Scientist: The target is the archaeal UPF0235 protein D7H79_02875: MTSNTMRPREVQMEPEWVRESEGDTFVEVDIQPGSKRSEILGFEPWRKRLKIAVRSPPVDGAANVEVIELMAEEIGIKKADVSIVTGQSRRWKTVKLRGDYVNTIRNFAED

The starting antibody Fv, numbered sequentially along each chain, is: VH: QVQLVQSGAEVKKPGASVKVSCKAFGYTFTWYNIHWVRQAPGQGLEWVGMIYRNSGSTNYAQKFQGRVTMTRDTSISTAYMELSRLRSDDTAVYYCARDIFYPNYFVIWGQGTMVTVSS VL: DIQMTQSPSSVSASVGDRVTIACRASESIIEDLNWYQQRPGKAPQLLIYAADILQSGVPSRFSGSGSGTDFTLTINSLQPEDFATYYCQQTLRPPVTFGGGTKLEIK

Co-folded model of the target and the binder:
Amino acid sequence: MTSNTMRPREVQMEPEWVRESEGDTFVEVDIQPGSKRSEILGFEPWRKRLKIAVRSPPVDGAANVEVIELMAEEIGIKKADVSIVTGQSRRWKTVKLRGDYVNTIRNFAED
Amino acid sequence: QVQLVQSGAEVKKPGASVKVSCKAFGYTFTWYNIHWVRQAPGQGLEWVGMIYRNSGSTNYAQKFQGRVTMTRDTSISTAYMELSRLRSDDTAVYYCARDIFYPNYFVIWGQGTMVTVSS
Amino acid sequence: DIQMTQSPSSVSASVGDRVTIACRASESIIEDLNWYQQRPGKAPQLLIYAADILQSGVPSRFSGSGSGTDFTLTINSLQPEDFATYYCQQTLRPPVTFGGGTKLEIK
Repeated sequence: MTSNTMRPREVQMEPEWVRESEGDTFVEVDIQPGSKRSEILGFEPWRKRLKIAVRSPPVDGAANVEVIELMAEEIGIKKADVSIVTGQSRRWKTVKLRGDYVNTIRNFAED
Repeated sequence: QVQLVQSGAEVKKPGASVKVSCKAFGYTFTWYNIHWVRQAPGQGLEWVGMIYRNSGSTNYAQKFQGRVTMTRDTSISTAYMELSRLRSDDTAVYYCARDIFYPNYFVIWGQGTMVTVSS
Repeated sequence: DIQMTQSPSSVSASVGDRVTIACRASESIIEDLNWYQQRPGKAPQLLIYAADILQSGVPSRFSGSGSGTDFTLTINSLQPEDFATYYCQQTLRPPVTFGGGTKLEIK
């Protein structure tokens, strides 16, 4: 078959709130600050993100640390293997986990 | 080109129903939610409801609960809104709009469908 | 339901003016506030999302600010094409609600 002179648009992946890429896991989260305790609240279909409560009122660094610590503890991985790759100063963030934990993360969404 | 194309204007009598269609082009239809927003003449924007991309479940504003049904036919990339027991104050332009995955904002709008309810 | 109160309801202004439009939510909506421009007879067009992020292709004379309950749309140095109606919108949770609109008219 000969090469097409007009190339189609680059195929995009279906948008997902949790995905694996190159052996790592990416999780879209929505941060609820000012809570009494840190906890994973489950998937929020309207927000299309994993909802995470944190105690820290300011969203400037302390909440990020709390998210990293909570995710590491709940998954059972090292804090060094958890990072925030986008949204450092926003309530919606992308969290990277070193390793494939897609199924573990999906379990947090179950009612 | 990503676009939403709506069905043509409708004139209805009170008590009737109307079904407006919204056909999607240029993207994978089931990847994004479809919302419906209406605007009465000279008035502001009012959200009617939406259909979720994944489950096809719906969420309706309370004032339309029981009178509106939103459906879709994924084989033809088309969403529908049906509004029953029409009243004169349902006269409005009805828009469909596509959100993005996150955050929820309406980046692509249909051209609008005028629905006129008069005796 | 989250009520969105928009003020003023109309503004008369001249080309080159700076205009500020306010939007207040009845409860905190964090930064889930969007701004739309609507020209007569046309569908709304997104200007700003997440309170302060300009949609692609929107001129830099538009800006948004605020968080929580109080939000502002600012247009620096008005152009003839900016005379339209502007709506704020919260999307924190359903039902989606809009402000009542601000009609920007040429003086």

Colleague: Every structure and every effect on binding described here is computed, not measured.

Scientist: Would VL I30Y outcompete the starting design for the target?

Colleague: Yes, by a wide predicted margin. The starting design has no reliable pose, whereas the new tyrosine in CDR-L1 rests against target P33, P58 and R91. Its broad ring probably covers the prolines and the arginine's long side chain better than isoleucine can. This variant becomes the reference, the design that mutations are made on and compared with.

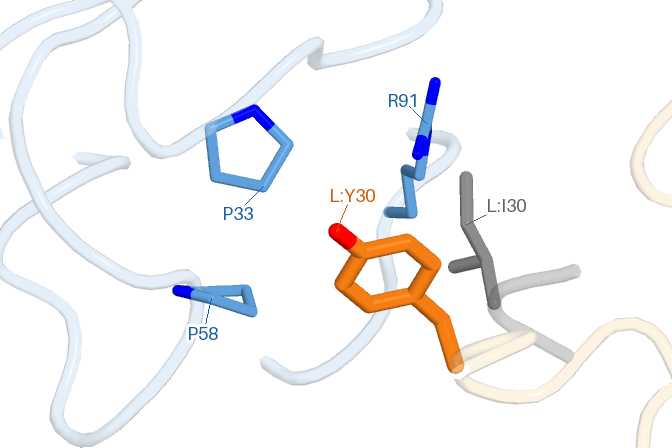
VL I30Y with target P33, P58 and R91, showing the old side chain in gray, the new in orange and target residues in blue. Dashes in these pictures mark polar contacts in a single prediction; the discussion ignores those that don't recur across predictions.

Scientist: Is binding enhanced by VL V96I?

Colleague: No, it is predicted to diminish, so the reference stays. Either residue in CDR-L3 touches target W46, and VH F101 gains contact with target E28. The contacts don't explain the drop, though space for an extra carbon may be limited.

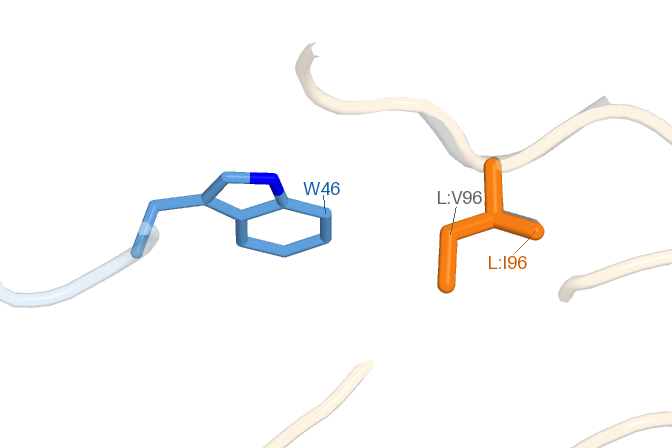
VL V96I beside target W46.

Scientist: What does VH Y102G with VL T91E/P94G do to binding?

Colleague: Decline, and the predicted fall is steep. In the reference, VH Y102 lies against target E28 and R49, while target W46 touches VL P94 and hydrogen-bonds to the VL T91 backbone. The variant cannot be placed reliably. The glycines may remove packing and loosen the loops, but no mutation can be blamed individually.

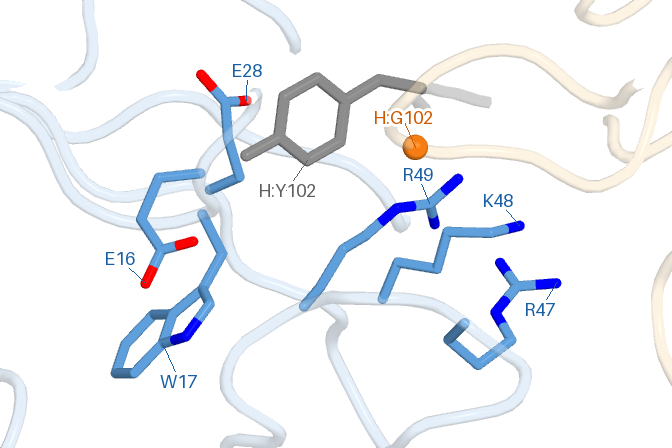
VH Y102G with target residues including E28 and R49.

Scientist: How would you characterise the outcome of VH Y52L?

Colleague: Severely impaired binding, as modelled. This CDR-H2 tyrosine sits against target P45 and W46, and with leucine no convincing pose emerges. Hydrophobicity alone seems insufficient; a flat aromatic face probably fits those rings better.

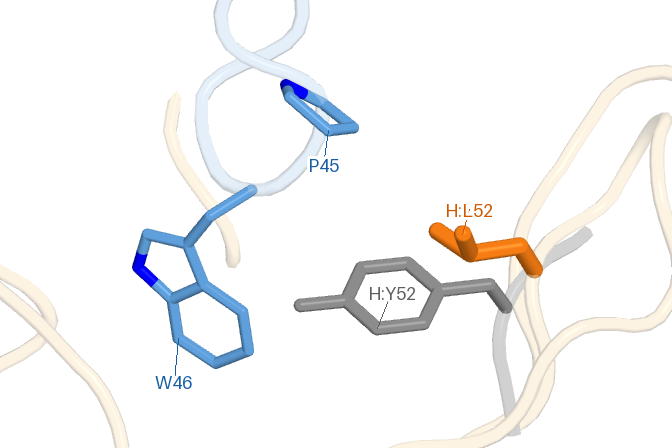
VH Y52L beside target P45 and W46.

Scientist: Would VH N104V beat the reference?

Colleague: No, it is expected to lose. This CDR-H3 asparagine hydrogen-bonds to target K48 and the backbone of target W46. Valine touches that tryptophan but cannot make those bonds, which likely explains the cost. VH Y52 also loses contact with target W46, and VL Y30 with target P33 and P58.

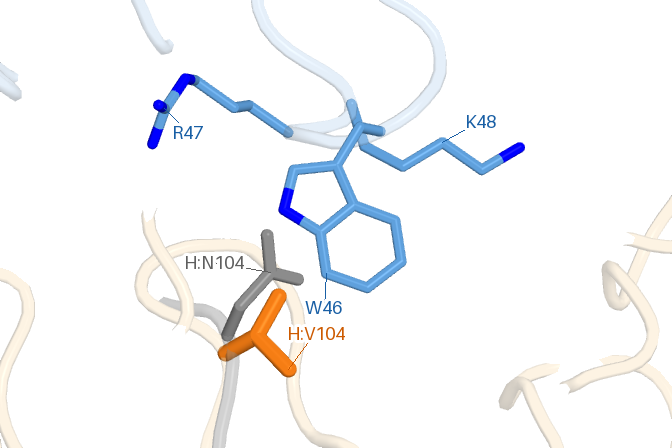
VH N104V with target W46, R47 and K48.

Scientist: Does VH N33S/Y102E with VL Y30Q enhance binding?

Colleague: No, predicted binding is greatly diminished, and the pose becomes uncertain. In the reference, VH N33 grazes target K48, VH Y102 meets target E28 and R49, and VL Y30 covers target P33, P58 and R91. Losing both rings is a plausible cause, though this round cannot separate the mutations.

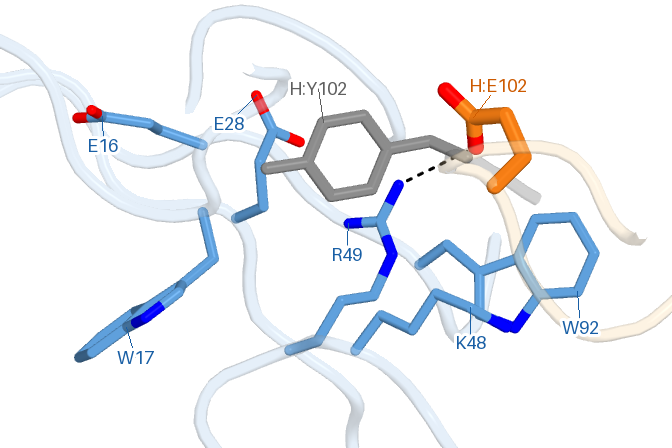
VH Y102E with target residues including E16, E28 and R49.

Scientist: Sum up the binding consequence of VH W31S.

Colleague: A large predicted decline. The CDR-H1 tryptophan spans target Q12, M13, E14 and P15, while the serine variant has no dependable pose. Serine is presumably too small to cover that stretch of loop.

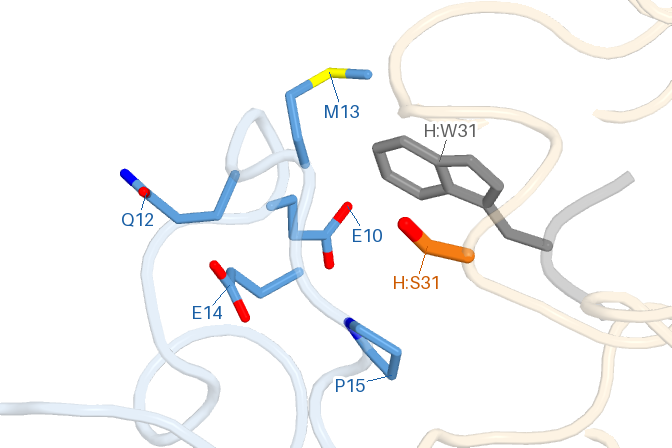
VH W31S with target E10 and Q12 through P15.

Scientist: Characterise the outcome of VH N33D.

Colleague: Improved binding is predicted. Asparagine in CDR-H1 only brushes target K48, whereas aspartate forms a salt bridge with it. Adding a complementary charge at nearly the same size apparently outweighs a lost hydrogen bond between the VH I100 backbone and that lysine. This becomes the reference.

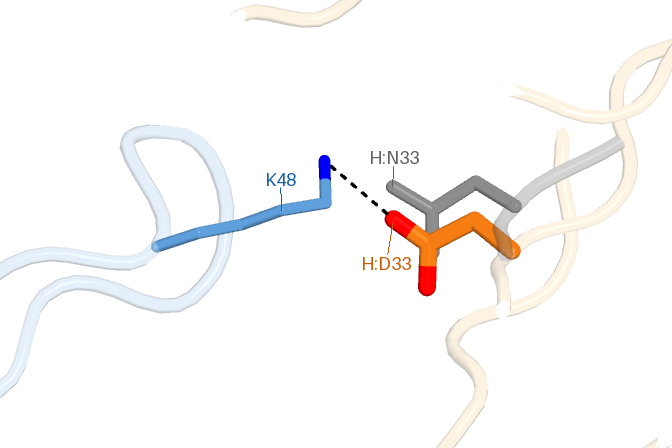
VH N33D beside target K48.

Scientist: Would VL E31V outcompete that reference?

Colleague: No, the prediction has it losing. The CDR-L1 glutamate leans on target R90 and hydrogen-bonds to the backbone of target R91. Valine keeps no lasting contact, and the VL L92 backbone loses its bond to target W46. The position seems to need reach and a polar tip.

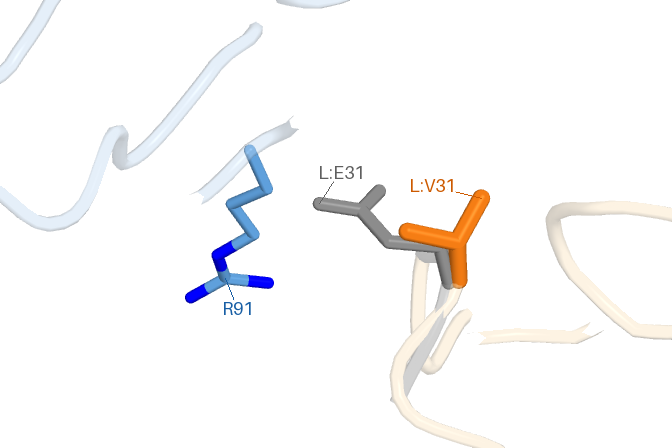
VL E31V near target R91, with the old binder laid onto the new pose.

Scientist: Is binding enhanced by VH Y52M with VL D32Y/D52Y?

Colleague: No, computed binding is much diminished. VH M52 gives up the contacts with target P45 and W46. VL Y32 trades a salt bridge to target R47 for packing against target R47 and W92 and a hydrogen bond to target D30. VL Y52 merely skims target R90, where aspartate makes a salt bridge, and the VL A50 backbone loses its bond to that arginine. VH Y102 gains a hydrogen bond to target E28, but the lost charge pairing and ring packing together probably matter more.

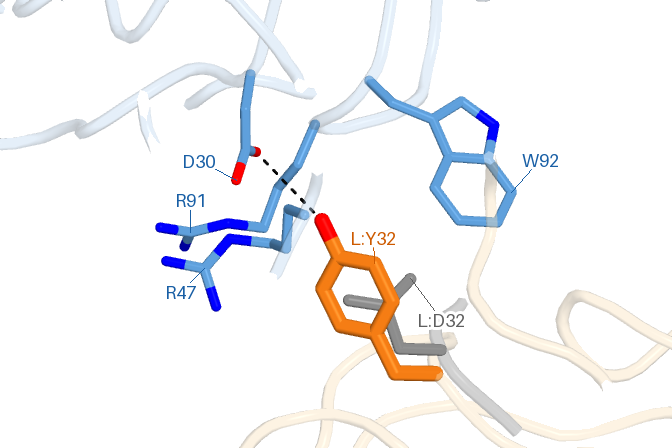
VL D32Y with target D30, R47, R91 and W92.

Scientist: Give me a verdict on VH N54K/I100T with VL E31Q.

Colleague: Improvement, according to the prediction. In CDR-H2, VH K54 forms a salt bridge with target E14, where asparagine has no stable contact. VH T100 lightly touches target K48, while isoleucine makes no persistent contact. VL Q31 stays against target R90 and hydrogen-bonds to it instead of the target R91 backbone. The new charge pair is an attractive explanation, but it isn't isolated. All three mutations enter the reference.

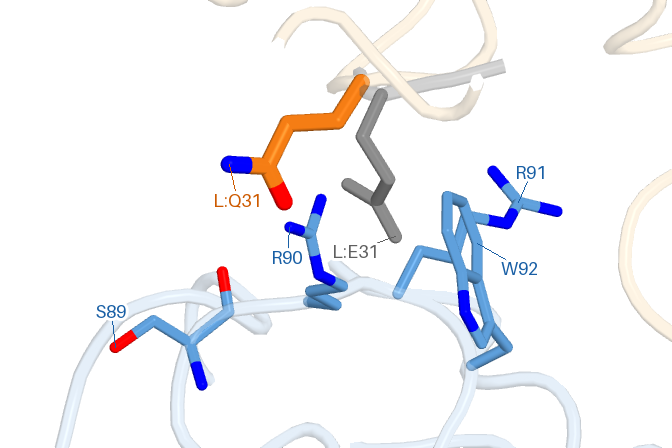
VL E31Q with target S89, R90, R91 and W92.

Scientist: What is the binding outcome of VH D99E?

Colleague: Essentially unchanged binding, as computed. Either acid in CDR-H3 pairs with target K48, suggesting that the extra length is tolerated. VL D32 gains a hydrogen bond to target W92, while VL I53 loses contact with target R90. The reference keeps aspartate.

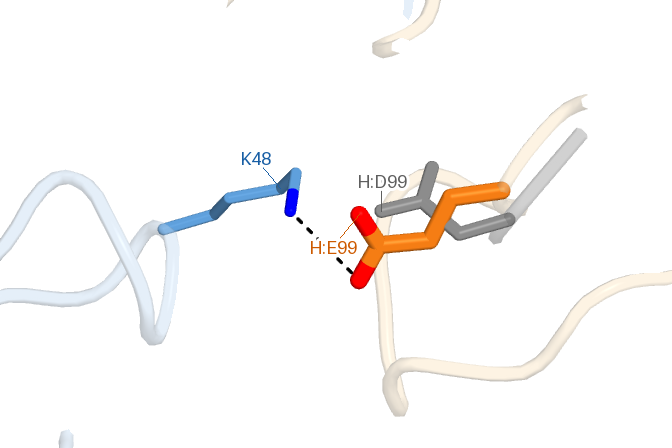
VH D99E beside target K48.

Scientist: Would VH Y52R/F101H with VL R93F win against the reference?

Colleague: No, it is predicted to lose. VH R52 only grazes target P45 and W46, where tyrosine packs. VH F101 contacts target P15, E16, W17 and K48, of which histidine keeps just the proline. VL F93, like the arginine, skims target W46, and it also brushes target R91. Reduced VH packing may be responsible, though the effects are entangled.

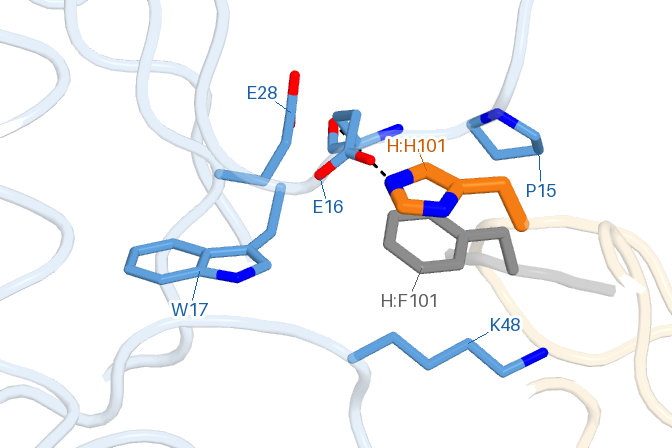
VH F101H with target residues including P15, E16, W17 and K48.

Scientist: Does VH R53S with VL Y30W/A50W strengthen binding?

Colleague: No, modelled binding weakens. Serine loses VH R53's salt bridge to target E14 and its hydrogen bond to the target P15 backbone. The VL tryptophans keep their predecessors' partners: target P33, P58 and R91 for position 30, and target R90 and W92 for position 50. Hydrogen bonds appear between VH Y102 and the target E16 backbone, and between the VL T91 backbone and target R47, but VH Y52 leaves target W46. Removing the arginine is a likely cost, although the added bulk could contribute.

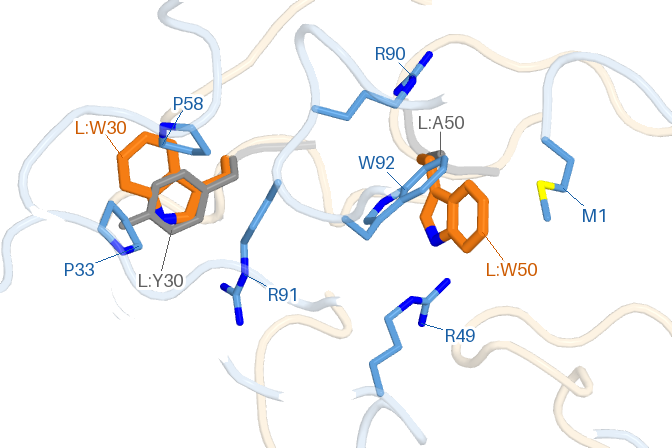
VL Y30W/A50W with target residues including P33, P58, R90, R91 and W92.

Scientist: Briefly, what follows from VH W31R/Y102G with VL Q31E?

Colleague: A decline in predicted binding. VH R31 retains target E14 and P15 and hydrogen-bonds to the target M13 backbone, but lacks tryptophan's contact with target Q12. VH G102 replaces packing against target R49 with glancing contacts. VL E31 exchanges a hydrogen bond to target R90 for bonds to target W92 and the target R91 backbone. VH K54 also loses its salt bridge to target E14. That loss and the missing rings may share responsibility.

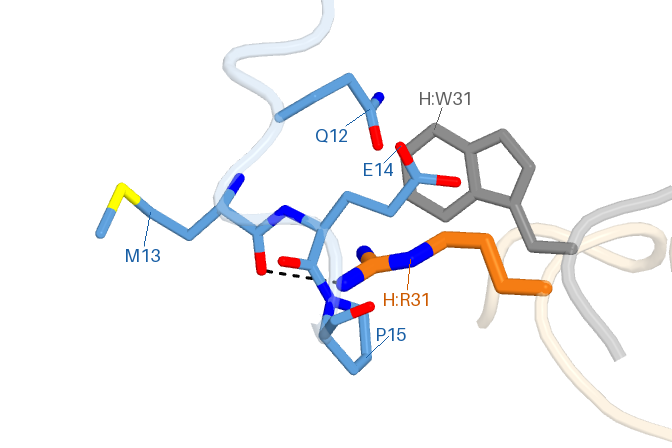
VH W31R with target Q12, M13, E14 and P15.

Scientist: Characterise binding for VH W31D/H35M/Y102Q.

Colleague: Greatly impaired, by prediction. VH D31 no longer holds the target's Q12 to P15 stretch, perhaps being too small and repelled by target E14. Target W46 loses contact with both VH position 35 and framework residue VH W47. VH Q102 hydrogen-bonds to target R49 in place of packing, and the VL T91 backbone gains a bond to target R47, but these apparently cannot offset the combined losses.

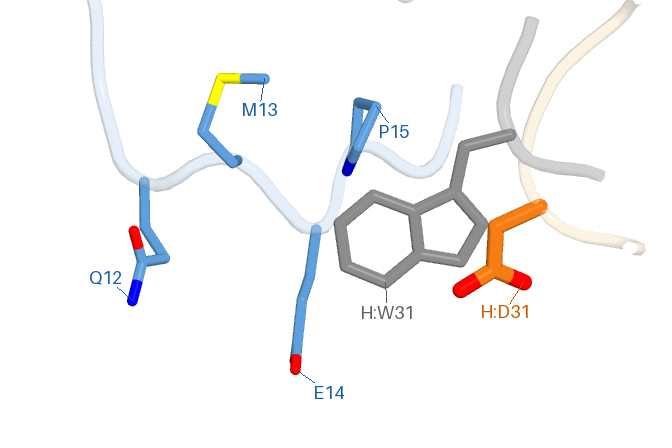
VH W31D with target Q12, M13, E14 and P15.

Scientist: Would VL Q31I outcompete the reference?

Colleague: No, it is expected to lose heavily. Isoleucine rests against target W92, giving up glutamine's hydrogen bond and packing with target R90. Target K48 loses its salt bridge to VH D99 and hydrogen bond to VH N104, while target W46 gains packing from VH N104 but loses it from VH W47. As with valine, a branched nonpolar residue here seems to unsettle contacts elsewhere.

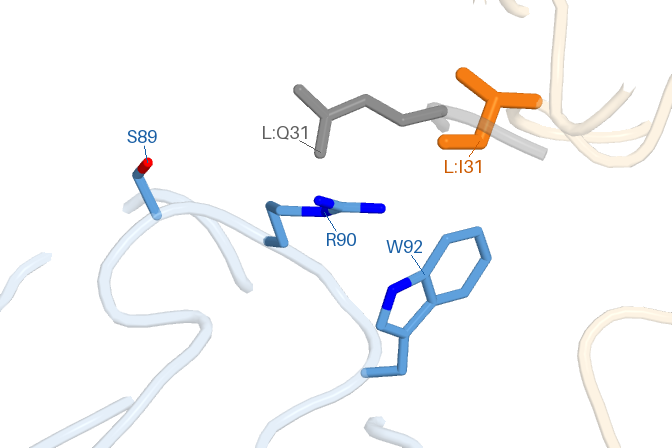
VL Q31I with target S89, R90 and W92.

Scientist: Which design comes out best overall?

Colleague: The one carrying VH N33D/N54K/I100T and VL I30Y/E31Q, which has a confidently modelled interface and is predicted to bind far better than the start: VH: QVQLVQSGAEVKKPGASVKVSCKAFGYTFTWYDIHWVRQAPGQGLEWVGMIYRKSGSTNYAQKFQGRVTMTRDTSISTAYMELSRLRSDDTAVYYCARDTFYPNYFVIWGQGTMVTVSS VL: DIQMTQSPSSVSASVGDRVTIACRASESIYQDLNWYQQRPGKAPQLLIYAADILQSGVPSRFSGSGSGTDFTLTINSLQPEDFATYYCQQTLRPPVTFGGGTKLEIK

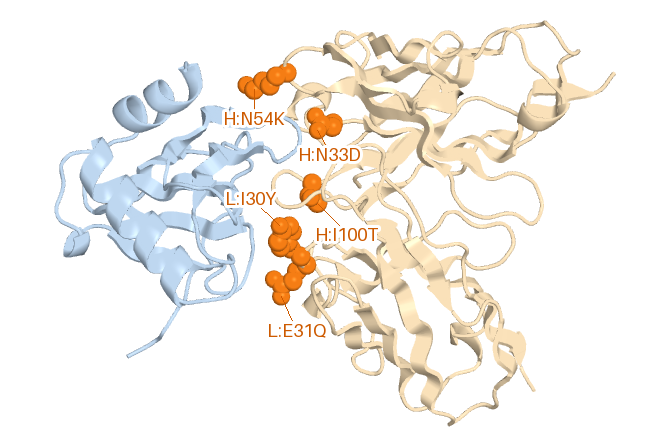
The whole final complex, with the target pale blue, the binder pale orange and side chains that differ from the start as orange spheres.

Scientist: What does this target want from a binder?

Colleague: The predictions favor aromatic rings against its proline-containing patches: VL Y30 at target P33 and P58, VH W31 along target Q12 to P15, and VH Y52 at target P45 and W46. VH F101 and Y102 also look useful, though they change only in combinations. Target W46 is further surrounded by VH H35, W47 and M50 and VL P94 and V96, where even lengthening the valine is disfavored.

They also favor complementary charges and hydrogen bonds. Target K48 takes VH D33, either acid at VH 99, and the amide of VH N104. Target R90 suits a long polar residue at VL 31, such as glutamine. With less direct support, basic VH R53 and K54 suit target E14, while acidic VL D32 and D52 suit target R47 and R90.

By these predictions, avoid shrinking the aromatics, removing the charge partners, or putting branched nonpolar side chains at VL 31 or VH 104.